Editing an antibody Fv against a DUF1918 domain-containing protein

The target is a DUF1918 domain-containing protein from Micrococcaceae, possibly a single domain of it: MNTTELPPATRKGSAVRSTADLSCGDHIEAVYGGAVAHRGQVIRIAPGRELFWITDCPGGTRRLLDLTEFDITHL

The starting Fv, numbered sequentially along each chain, is: VH: EVKLVESGGGLVQPGGSLRLSCATSGFTFSSYSMAWVRQPPGKALEWLAFIDDEASGNTTDYSASVKGRFTISRDNSQSILYLQMNTLRAEDSATYYCARLDDELIALDYWGQGTLVTVSA VL: QVLMTQTPLSLPVSLGDQASISCRSSQSLLSSRGISYLEWYLQKPGQSPKLLIYKLSNRFSGVPDRFSGSGSGTDFTLKISRVEAEDLGVYYCFQLVQFPLTFGGGTKLEIK

Backbone model:
């Protein structure tokens, strides 16, 4: 079966090195100092390569993340 | 020139409703997130509500003080931001400002002049 | 939520003095690159707030170079090197990193 859409699982675990690696709706995990600091869904991507917004899990609050501060991967 | 102009403030009784408008010009309105901020007389600024740009789905967020009573919305074709205020209380008396979020600055870079809301019996 | 605490509440000065205004956040605003997403606004008497400083230390368009922002983590300072009459008003710090968005309580810069 041929499809033009890739399954979400093909991105699971991939590193996010810039905002070009992100789309709104993506689920991500941010690790700081070897521990998971944040998990959430991307809701907004700022201009440039480093800043984006998530709806943080748990609680559902909006949070600004800086790619240079965390090791970020797709979930 | 970026301009934001609030209107719709006035005197209202407790439990009443008002709809504020923020007419905008000088920028592509649908590309910017917007916020409402209020200031009671002689008091500090308080953020109330936020609405994302069109590409981000016009999603919204609210301070706990107004959630469930106030609704932020936007008409991207007319470049107007709105705040529907229901179940007004005396503590909602304030000057209400609209402001634009600039994603490159990560700041509220332009503000309107404000519109006064007075809630009193 | 991130609490923003400003001191002093009132700062009387003479024209030409240096002024310093403090803001402390309840959570760190620091990125690993040393950038803090902390803003300063000035509200002159009878006017709406205007952006002065964004991303800790960057002056917005038209803001004189006598204004400087500094700080790290949770402790931030706005300095005015030589106060002029047009600098009088209420200064607010603000964070936009985590909702709910929060202002400091304000610092009124006024003449002695």
């Amino acid at each position: 079966m041929n499809t033009t859409e890739l399954p979400p699982a093909t991105r699971k675990g991939s590193a996010v090195r810039s905002t070009a690696d992100l789309s709104c709706g993506d689920h991500i995990e941010a690790v700081y100092g070897g521990a998971v600091a944040h998990r959430g869904q991307v809701i907004r991507i700022a201009p440039g390569r480093e800043l984006f917004w998530i709806t943080d899990c748990p609680g559902g609050t909006r949070r600004l993340l800086d790619l240079t501060e965390f090791d970020i991967t797709h979930l | 020139e970026v301009k934001l102009v609030e209107s719709g403030g006035g005197l209202v009784q407790p439990g009443g409703s008002l709809r504020l408008s923020c007419a905008t010009s000088g920028f592509t309105f649908s590309s910017y997130s917007m916020a409402w901020v209020r200031q009671p007389p002689g008091k500090a600024l308080e953020w109330l509500a936020f609405i994302d740009d069109e590409a981000s789905g016009n999603t919204t967020d609210y301070s706990a003080s107004v959630k469930g009573r106030f609704t932020i919305s936007r008409d991207n074709s007319q470049s107007i931001l709105y705040l529907q205020m229901n179940t007004l209380r005396a503590e909602d008396s304030a000057t209400y400002y609209c402001a634009r979020l600039d994603d490159e600055l990560i700041a509220l870079d332009y503000w309107g002049q404000g519109t006064l809301v007075t809630v009193s019996a | 939520q991130v609490l923003m605490t400003q001191t002093p509440l009132s700062l009387p000065v003479s024209l030409g003095d240096q002024a310093s205004i403090s803001c402390r956040s309840s959570q760190s605003l620091l990125s690993s690159r040393g950038i803090s997403y902390l803003e300063w606004y000035l509200q002159k008497p009878g006017q709406s707030p205007k952006l002065l400083i964004y991303k800790l230390s960057n002056r917005f368009s038209g803001v004189p170079d006598r204004f400087s922002g500094s700080g790290s983590g949770t402790d931030f300072t706005l300095k005015i090197s030589r106060v002029e009459a047009e600098d009088l008003g209420v200064y607010y710090c603000f964070q936009l990193v985590q909702f709910p968005l929060t202002f400091g309580g304000g610092t009124k810069l006024e003449i002695k």

All structures and effects on binding are a model's predictions, plausible perhaps, but not measured.

The first mutant carries light-chain Q98V in CDR-L3, where Gln98 hydrogen-bonds to and lies against target Arg63. Its predicted affinity is higher than that of the starting design. Valine keeps the packing without the hydrogen bond, while heavy-chain Phe50 loses contact with target Arg62. The bond is evidently dispensable, and a β-branched residue may steady the neighbouring backbone pairing with the target's strand. This mutant becomes the template, the best design so far, on which further edits are made.

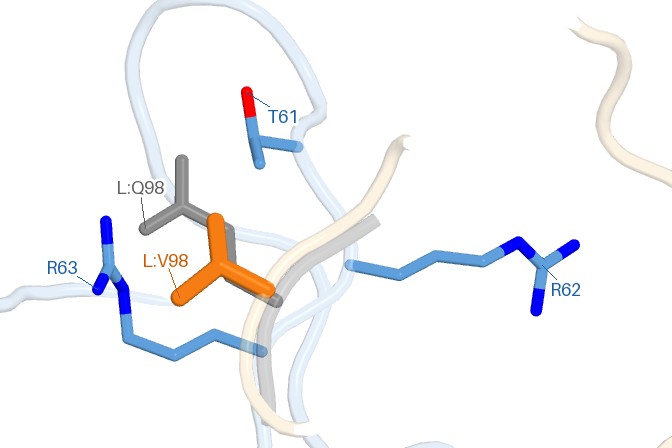
Light-chain Q98V beside target Thr61, Arg62 and Arg63, with the old side chain gray, the new one orange and target residues blue. Only one of the repeated predictions is pictured each time, with dashes for its possible hydrogen bonds; the discussion ignores those that don't recur across predictions.

Heavy-chain D103Y is combined with light-chain S32M+K55L. Asp103, in CDR-H3, forms a salt bridge with target Arg44 and rests on Ala46 and Pro47. Ser32, in CDR-L1, hydrogen-bonds to target Thr68 and Glu69, and Lys55, in CDR-L2, grazes target Leu51. With these edits, recognition is predicted to deteriorate sharply. The model cannot place the mutant reliably, so the loss of polar contacts is only a possible cause.

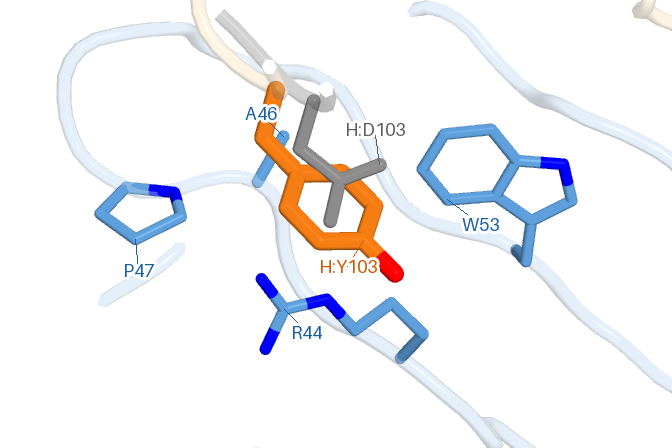
Heavy-chain D103Y near target Arg44, Ala46, Pro47 and Trp53.

Heavy-chain D103G comes with light-chain S31Y+V98I. Besides Asp103, this replaces Ser31, which lies against target Glu69, and Val98, against target Arg63. The computed outcome is a decline in binding. No dependable complex emerges; glycine can supply neither charge nor side-chain packing, but its effect is not isolated.

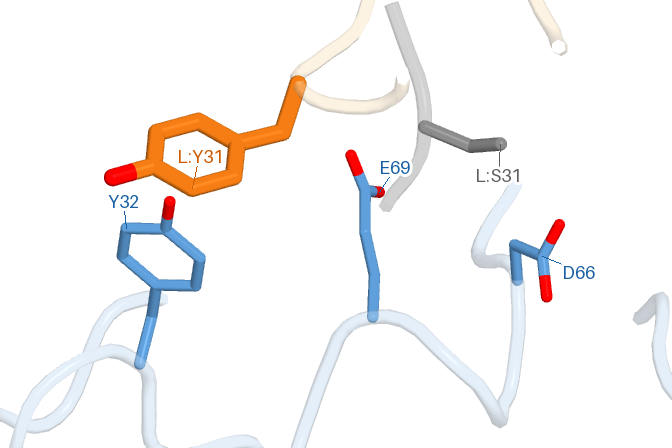
Light-chain S31Y near target Tyr32, Asp66 and Glu69, with the mutant laid onto the template's pose.

Heavy-chain D52T+T59L+I106V alters two CDR-H2 partners of target Arg62, the salt-bridging Asp52 and the hydrogen-bonding Thr59, along with Ile106, which touches target Leu51. What this produces in the model is much weaker binding. The pose is uncertain, though stripping polar partners from Arg62 with little added packing is a plausible cost.

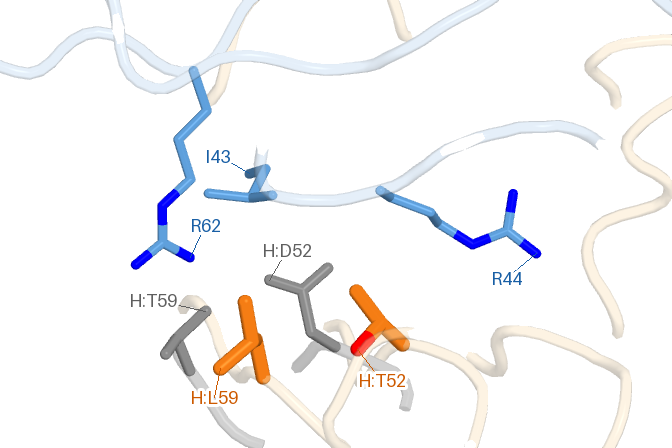
Heavy-chain D52T+T59L near target Ile43, Arg44 and Arg62.

Heavy-chain D52W alone replaces the aspartate paired with target Arg62. This mutant's affinity is predicted to exceed the template's. The indole ring spreads across target Ile43, Arg44, Trp53 and Arg62, while heavy-chain Thr59 loses its hydrogen bond to Arg62. Arginines can stack against aromatic rings, and this broad contact probably outweighs the lost polar bonds. Trp52 joins the template.

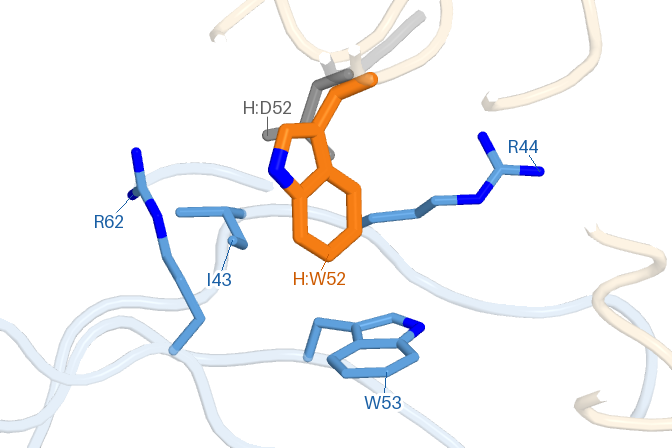
Heavy-chain D52W among target Ile43, Arg44, Trp53 and Arg62.

Light-chain S31N changes a serine that now only brushes target Glu69. Should this edit be made, recognition is expected to deteriorate. Asn31 hydrogen-bonds to target Asp66 and lies against Glu69, and light-chain Arg33 gains a hydrogen bond to target Thr68. These added contacts do not explain the decline.

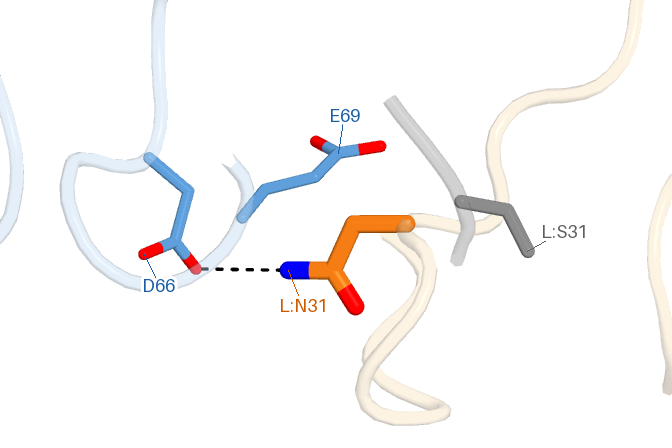
Light-chain S31N beside target Asp66 and Glu69.

Light-chain I35T alters a CDR-L1 residue in marginal contact with target Asp66. The modelled outcome is essentially no change in binding. Threonine makes no lasting contact with the target, suggesting that this position contributes little. The template keeps Ile35.

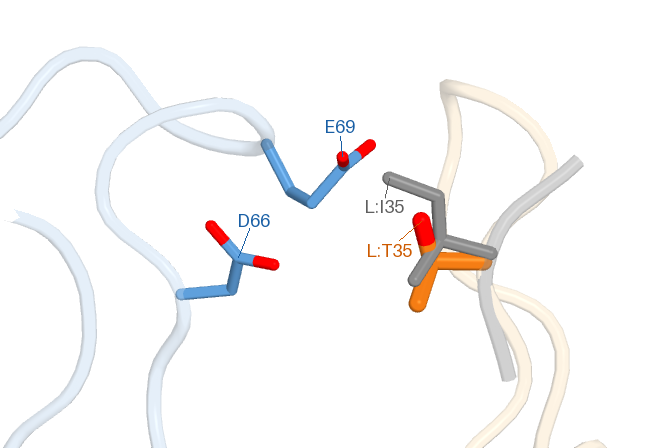
Light-chain I35T near target Asp66 and Glu69.

Heavy-chain S33D+W52T+D103L changes three residues around target Arg44: Ser33 in CDR-H1 skims it, Trp52 lies against it, and Asp103 pairs with its charge. The edits produce far weaker predicted binding. Asp33 makes a new salt bridge to Arg44, but Thr52 hardly reaches that residue. Leu103 settles on target Trp53 instead, with which light-chain Leu96 and Phe99 lose contact. The new bridge apparently cannot compensate for the lost packing.

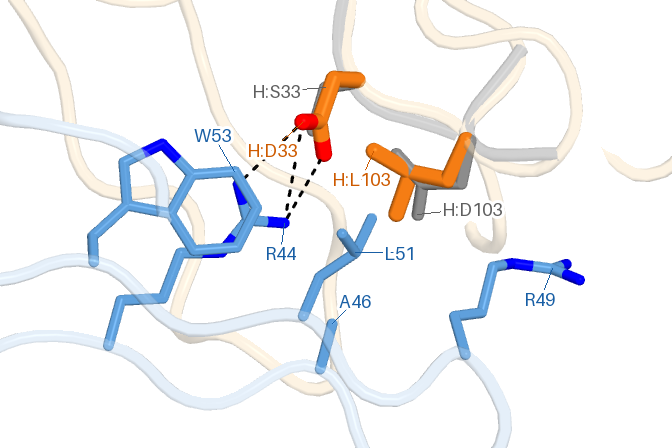
Heavy-chain S33D+D103L near target Arg44, Ala46, Leu51 and Trp53, with the template laid onto the mutant's pose.

Heavy-chain S56G is joined by light-chain V98S+F99I. Ser56 hydrogen-bonds to the backbone of target Ile43, Val98 rests on target Arg63, and Phe99 contacts target Trp53 and Arg62, pairing backbones with the latter. Computed affinity is much lower than the template's. Ile99 preserves the phenylalanine's contacts, but Gly56 and Ser98 only graze the target. Packing is also lost between heavy-chain Asp103 and target Arg44 and Ala46, and between light-chain Tyr37 and target Leu64. The smaller side chains may loosen the whole fit.

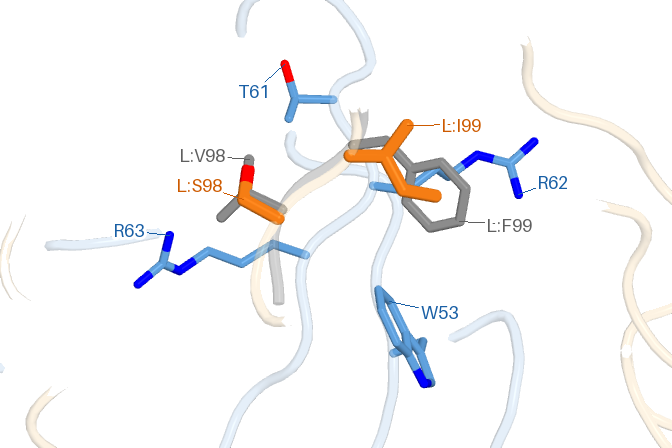
Light-chain V98S+F99I beside target Trp53, Thr61, Arg62 and Arg63.

Heavy-chain W52D+D102N with light-chain V98Q returns Trp52, on the target's Arg44 and Arg62 patch, and Val98, on target Arg63, to their starting identities. Asp102 has no stable target contact. Recognition is predicted to deteriorate greatly. Asp52 forms salt bridges with both Arg44 and Arg62, Gln98 hydrogen-bonds to Arg63, and Asn102 stays out of contact. The restored polar bonds seem a poor exchange for packing, although an indirect effect of D102N is possible.

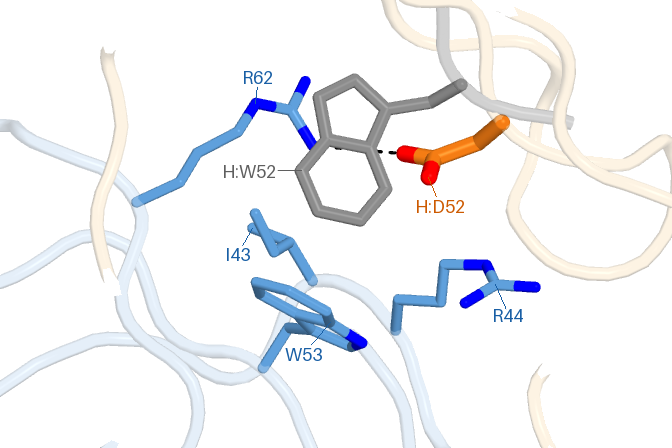
Heavy-chain W52D among target Ile43, Arg44, Trp53 and Arg62.

Heavy-chain D103M accompanies light-chain S32H+V98W. Asp103 sits against target Arg44, Ala46 and Pro47, Ser32 touches target Tyr32 and hydrogen-bonds to Glu69, and Val98 lies on target Arg63. The predicted outcome is a steep decline. Each replacement is larger, so crowding is conceivable, but there is no trustworthy pose to show it.

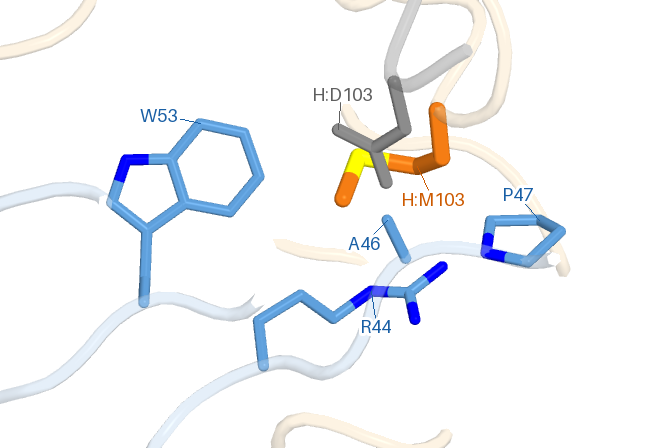
Heavy-chain D103M near target Arg44, Ala46, Pro47 and Trp53.

Heavy-chain W52A substitutes for the ring that covers target Ile43, Arg44, Trp53 and Arg62. This single edit produces far weaker binding in the model, which no longer settles on a complex. Alanine offers neither tryptophan's surface nor aspartate's charge, which suggests that the position must engage this patch, preferably through packing.

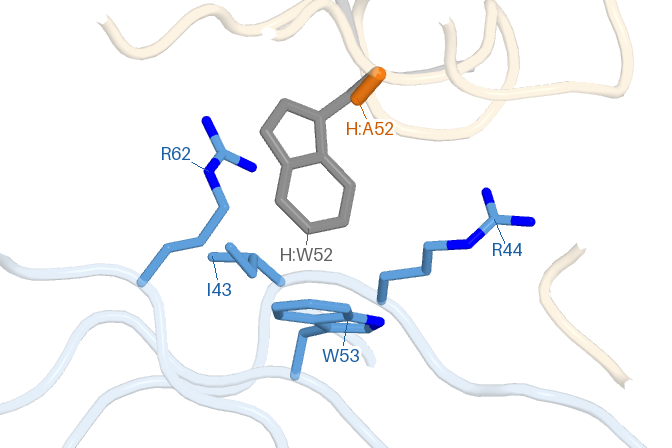
Heavy-chain W52A near target Ile43, Arg44, Trp53 and Arg62.

Heavy-chain I106K is paired with light-chain Y37Q+V97F. Ile106 and Tyr37 both rest on target Leu51 and Leu64, Tyr37 also hydrogen-bonds to target Asp66, and Val97 pairs backbones with target Leu64. Predicted affinity falls far below the template's. The binding mode is unresolved, but charged and polar side chains would be poor partners for the two leucines.

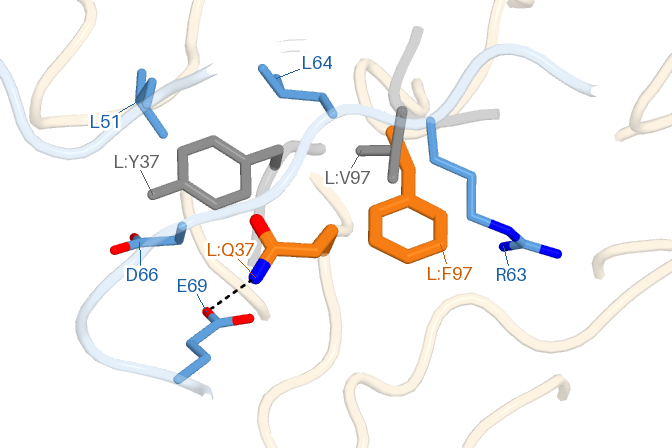
Light-chain Y37Q+V97F near target Leu51, Arg63, Leu64 and Asp66.

Heavy-chain W52D with light-chain V97T+V98Q again replaces the ring on the target's arginines and the valine on target Arg63, now together with the backbone partner of target Leu64. Recognition is expected to deteriorate. Asp52 and Gln98 regain their polar bonds, and Thr97 keeps the backbone pairing while adding packing on Leu64. The decline is milder than when the same reversions came with D102N, so Thr97 may help, Asn102 may hurt, or both.

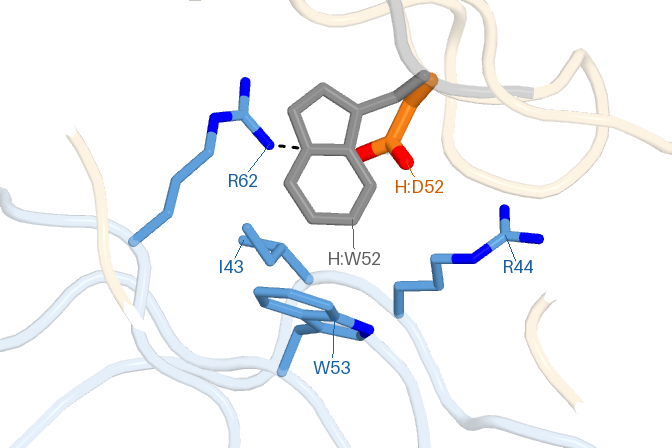
Heavy-chain W52D beside target Ile43, Arg44, Trp53 and Arg62.

Heavy-chain S56G+D103I comes with light-chain V97T. Ser56 bonds to the backbone of target Ile43, Asp103 forms the salt bridge with target Arg44, and Val97 pairs with target Leu64. The computed outcome is an improvement in binding. Ile103 fits against target Arg44, Ala46, Pro47 and Trp53, Thr97 adds packing on Leu64, and Gly56 makes only light contact. Better packing probably repays the lost polar bonds, though no edit can be credited alone. Tyrosine, glycine, leucine and methionine at position 103 all appeared in poorer mutants, so shape may matter, but their companion edits cloud the comparison. All three edits enter the template.

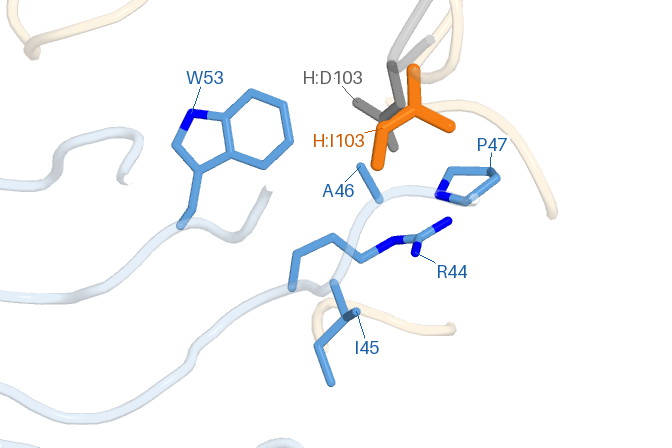
Heavy-chain D103I among target Arg44, Ile45, Ala46, Pro47 and Trp53.

Heavy-chain A55G is combined with light-chain S31R+S32G. Ala55 rests on target Arg44, Ser31 brushes target Glu69, and Ser32 hydrogen-bonds to target Asp66, Thr68 and Glu69. What these edits produce is tighter predicted binding. Gly55 makes only slight contacts, Arg31 hydrogen-bonds to the backbone of target Leu64, and Gly32 keeps a backbone bond to Glu69. Light-chain Leu30 loses its packing, while light-chain Arg33 gains a salt bridge with target Asp66 and contact with Glu50 and Thr68. Glycine may let CDR-L1 turn its positive charge toward this acidic area, but the edits are not tested separately. All three are kept.

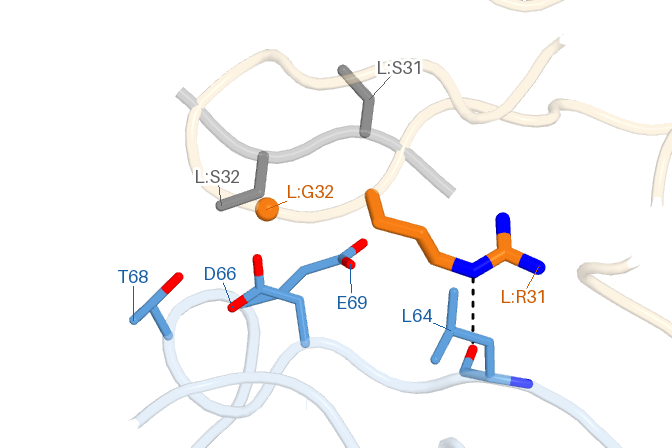
Light-chain S31R+S32G near target Leu64, Asp66, Thr68 and Glu69.

Light-chain L96V+T97I+F99Y alters CDR-L3, where Leu96 skims target Trp53, and Thr97 and Phe99 pair backbones with and lie against target Leu64 and Arg62, respectively. Modelled affinity is much lower than the template's. No reliable pose is found, so the cause is unclear, though the closely paired loop may have little room for larger side chains.

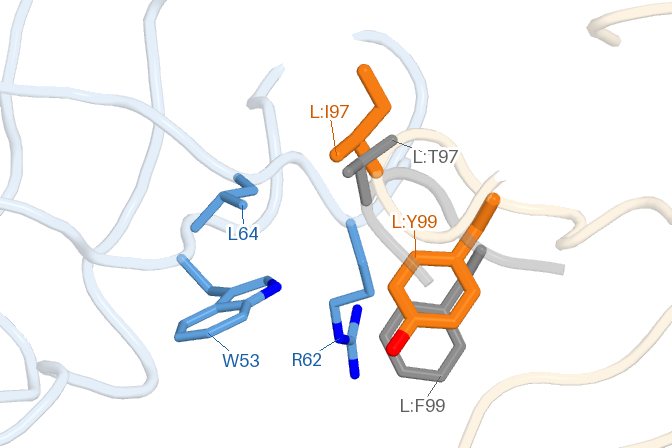
Light-chain L96V+T97I+F99Y is represented by T97I and F99Y, near target Trp53, Arg62 and Leu64.

The best design overall carries heavy-chain D52W+A55G+S56G+D103I and light-chain S31R+S32G+V97T+Q98V. It has a confidently modelled interface and is predicted to bind far better than the starting Fv. Its sequence is: VH: EVKLVESGGGLVQPGGSLRLSCATSGFTFSSYSMAWVRQPPGKALEWLAFIWDEGGGNTTDYSASVKGRFTISRDNSQSILYLQMNTLRAEDSATYYCARLDIELIALDYWGQGTLVTVSA VL: QVLMTQTPLSLPVSLGDQASISCRSSQSLLRGRGISYLEWYLQKPGQSPKLLIYKLSNRFSGVPDRFSGSGSGTDFTLKISRVEAEDLGVYYCFQLTVFPLTFGGGTKLEIK

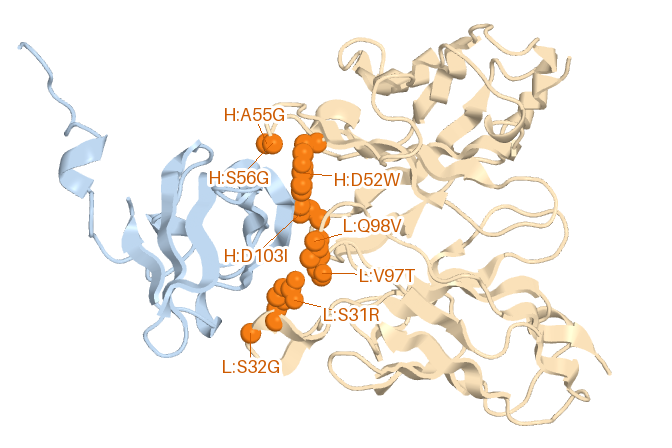
The final complex, with the target pale blue, the binder pale orange and side chains that differ from the start as orange spheres.

Against this target, the predictions favor broad packing around its Ile43, Arg44 and Trp53. The clearest case is tryptophan at heavy-chain 52. Isoleucine at heavy-chain 103 appears to suit the adjoining Ala46 and Pro47, while heavy-chain Asp53 and Asp61 still supply salt bridges to target Arg44 and Arg62. Along the target's strand from Arg62 to Leu64, the predictions favor backbone pairing through light-chain Thr97 and Phe99, with a compact valine between them. Heavy-chain Ile106 and light-chain Tyr37 cover the nonpolar surface of target Trp53, Leu51 and Leu64. Near the target's acidic Glu50, Asp66 and Glu69, the preferred CDR-L1 has arginines at 31 and 33 flanking a glycine.

The predictions argue most directly against a small side chain at heavy-chain 52 and against adding hydrogen bonds for their own sake, as with light-chain Asn31 or Gln98. On the weaker evidence of combined edits, they also disfavor polar replacements facing the target's leucines and bulky ones at light-chain 32, 97 and 98.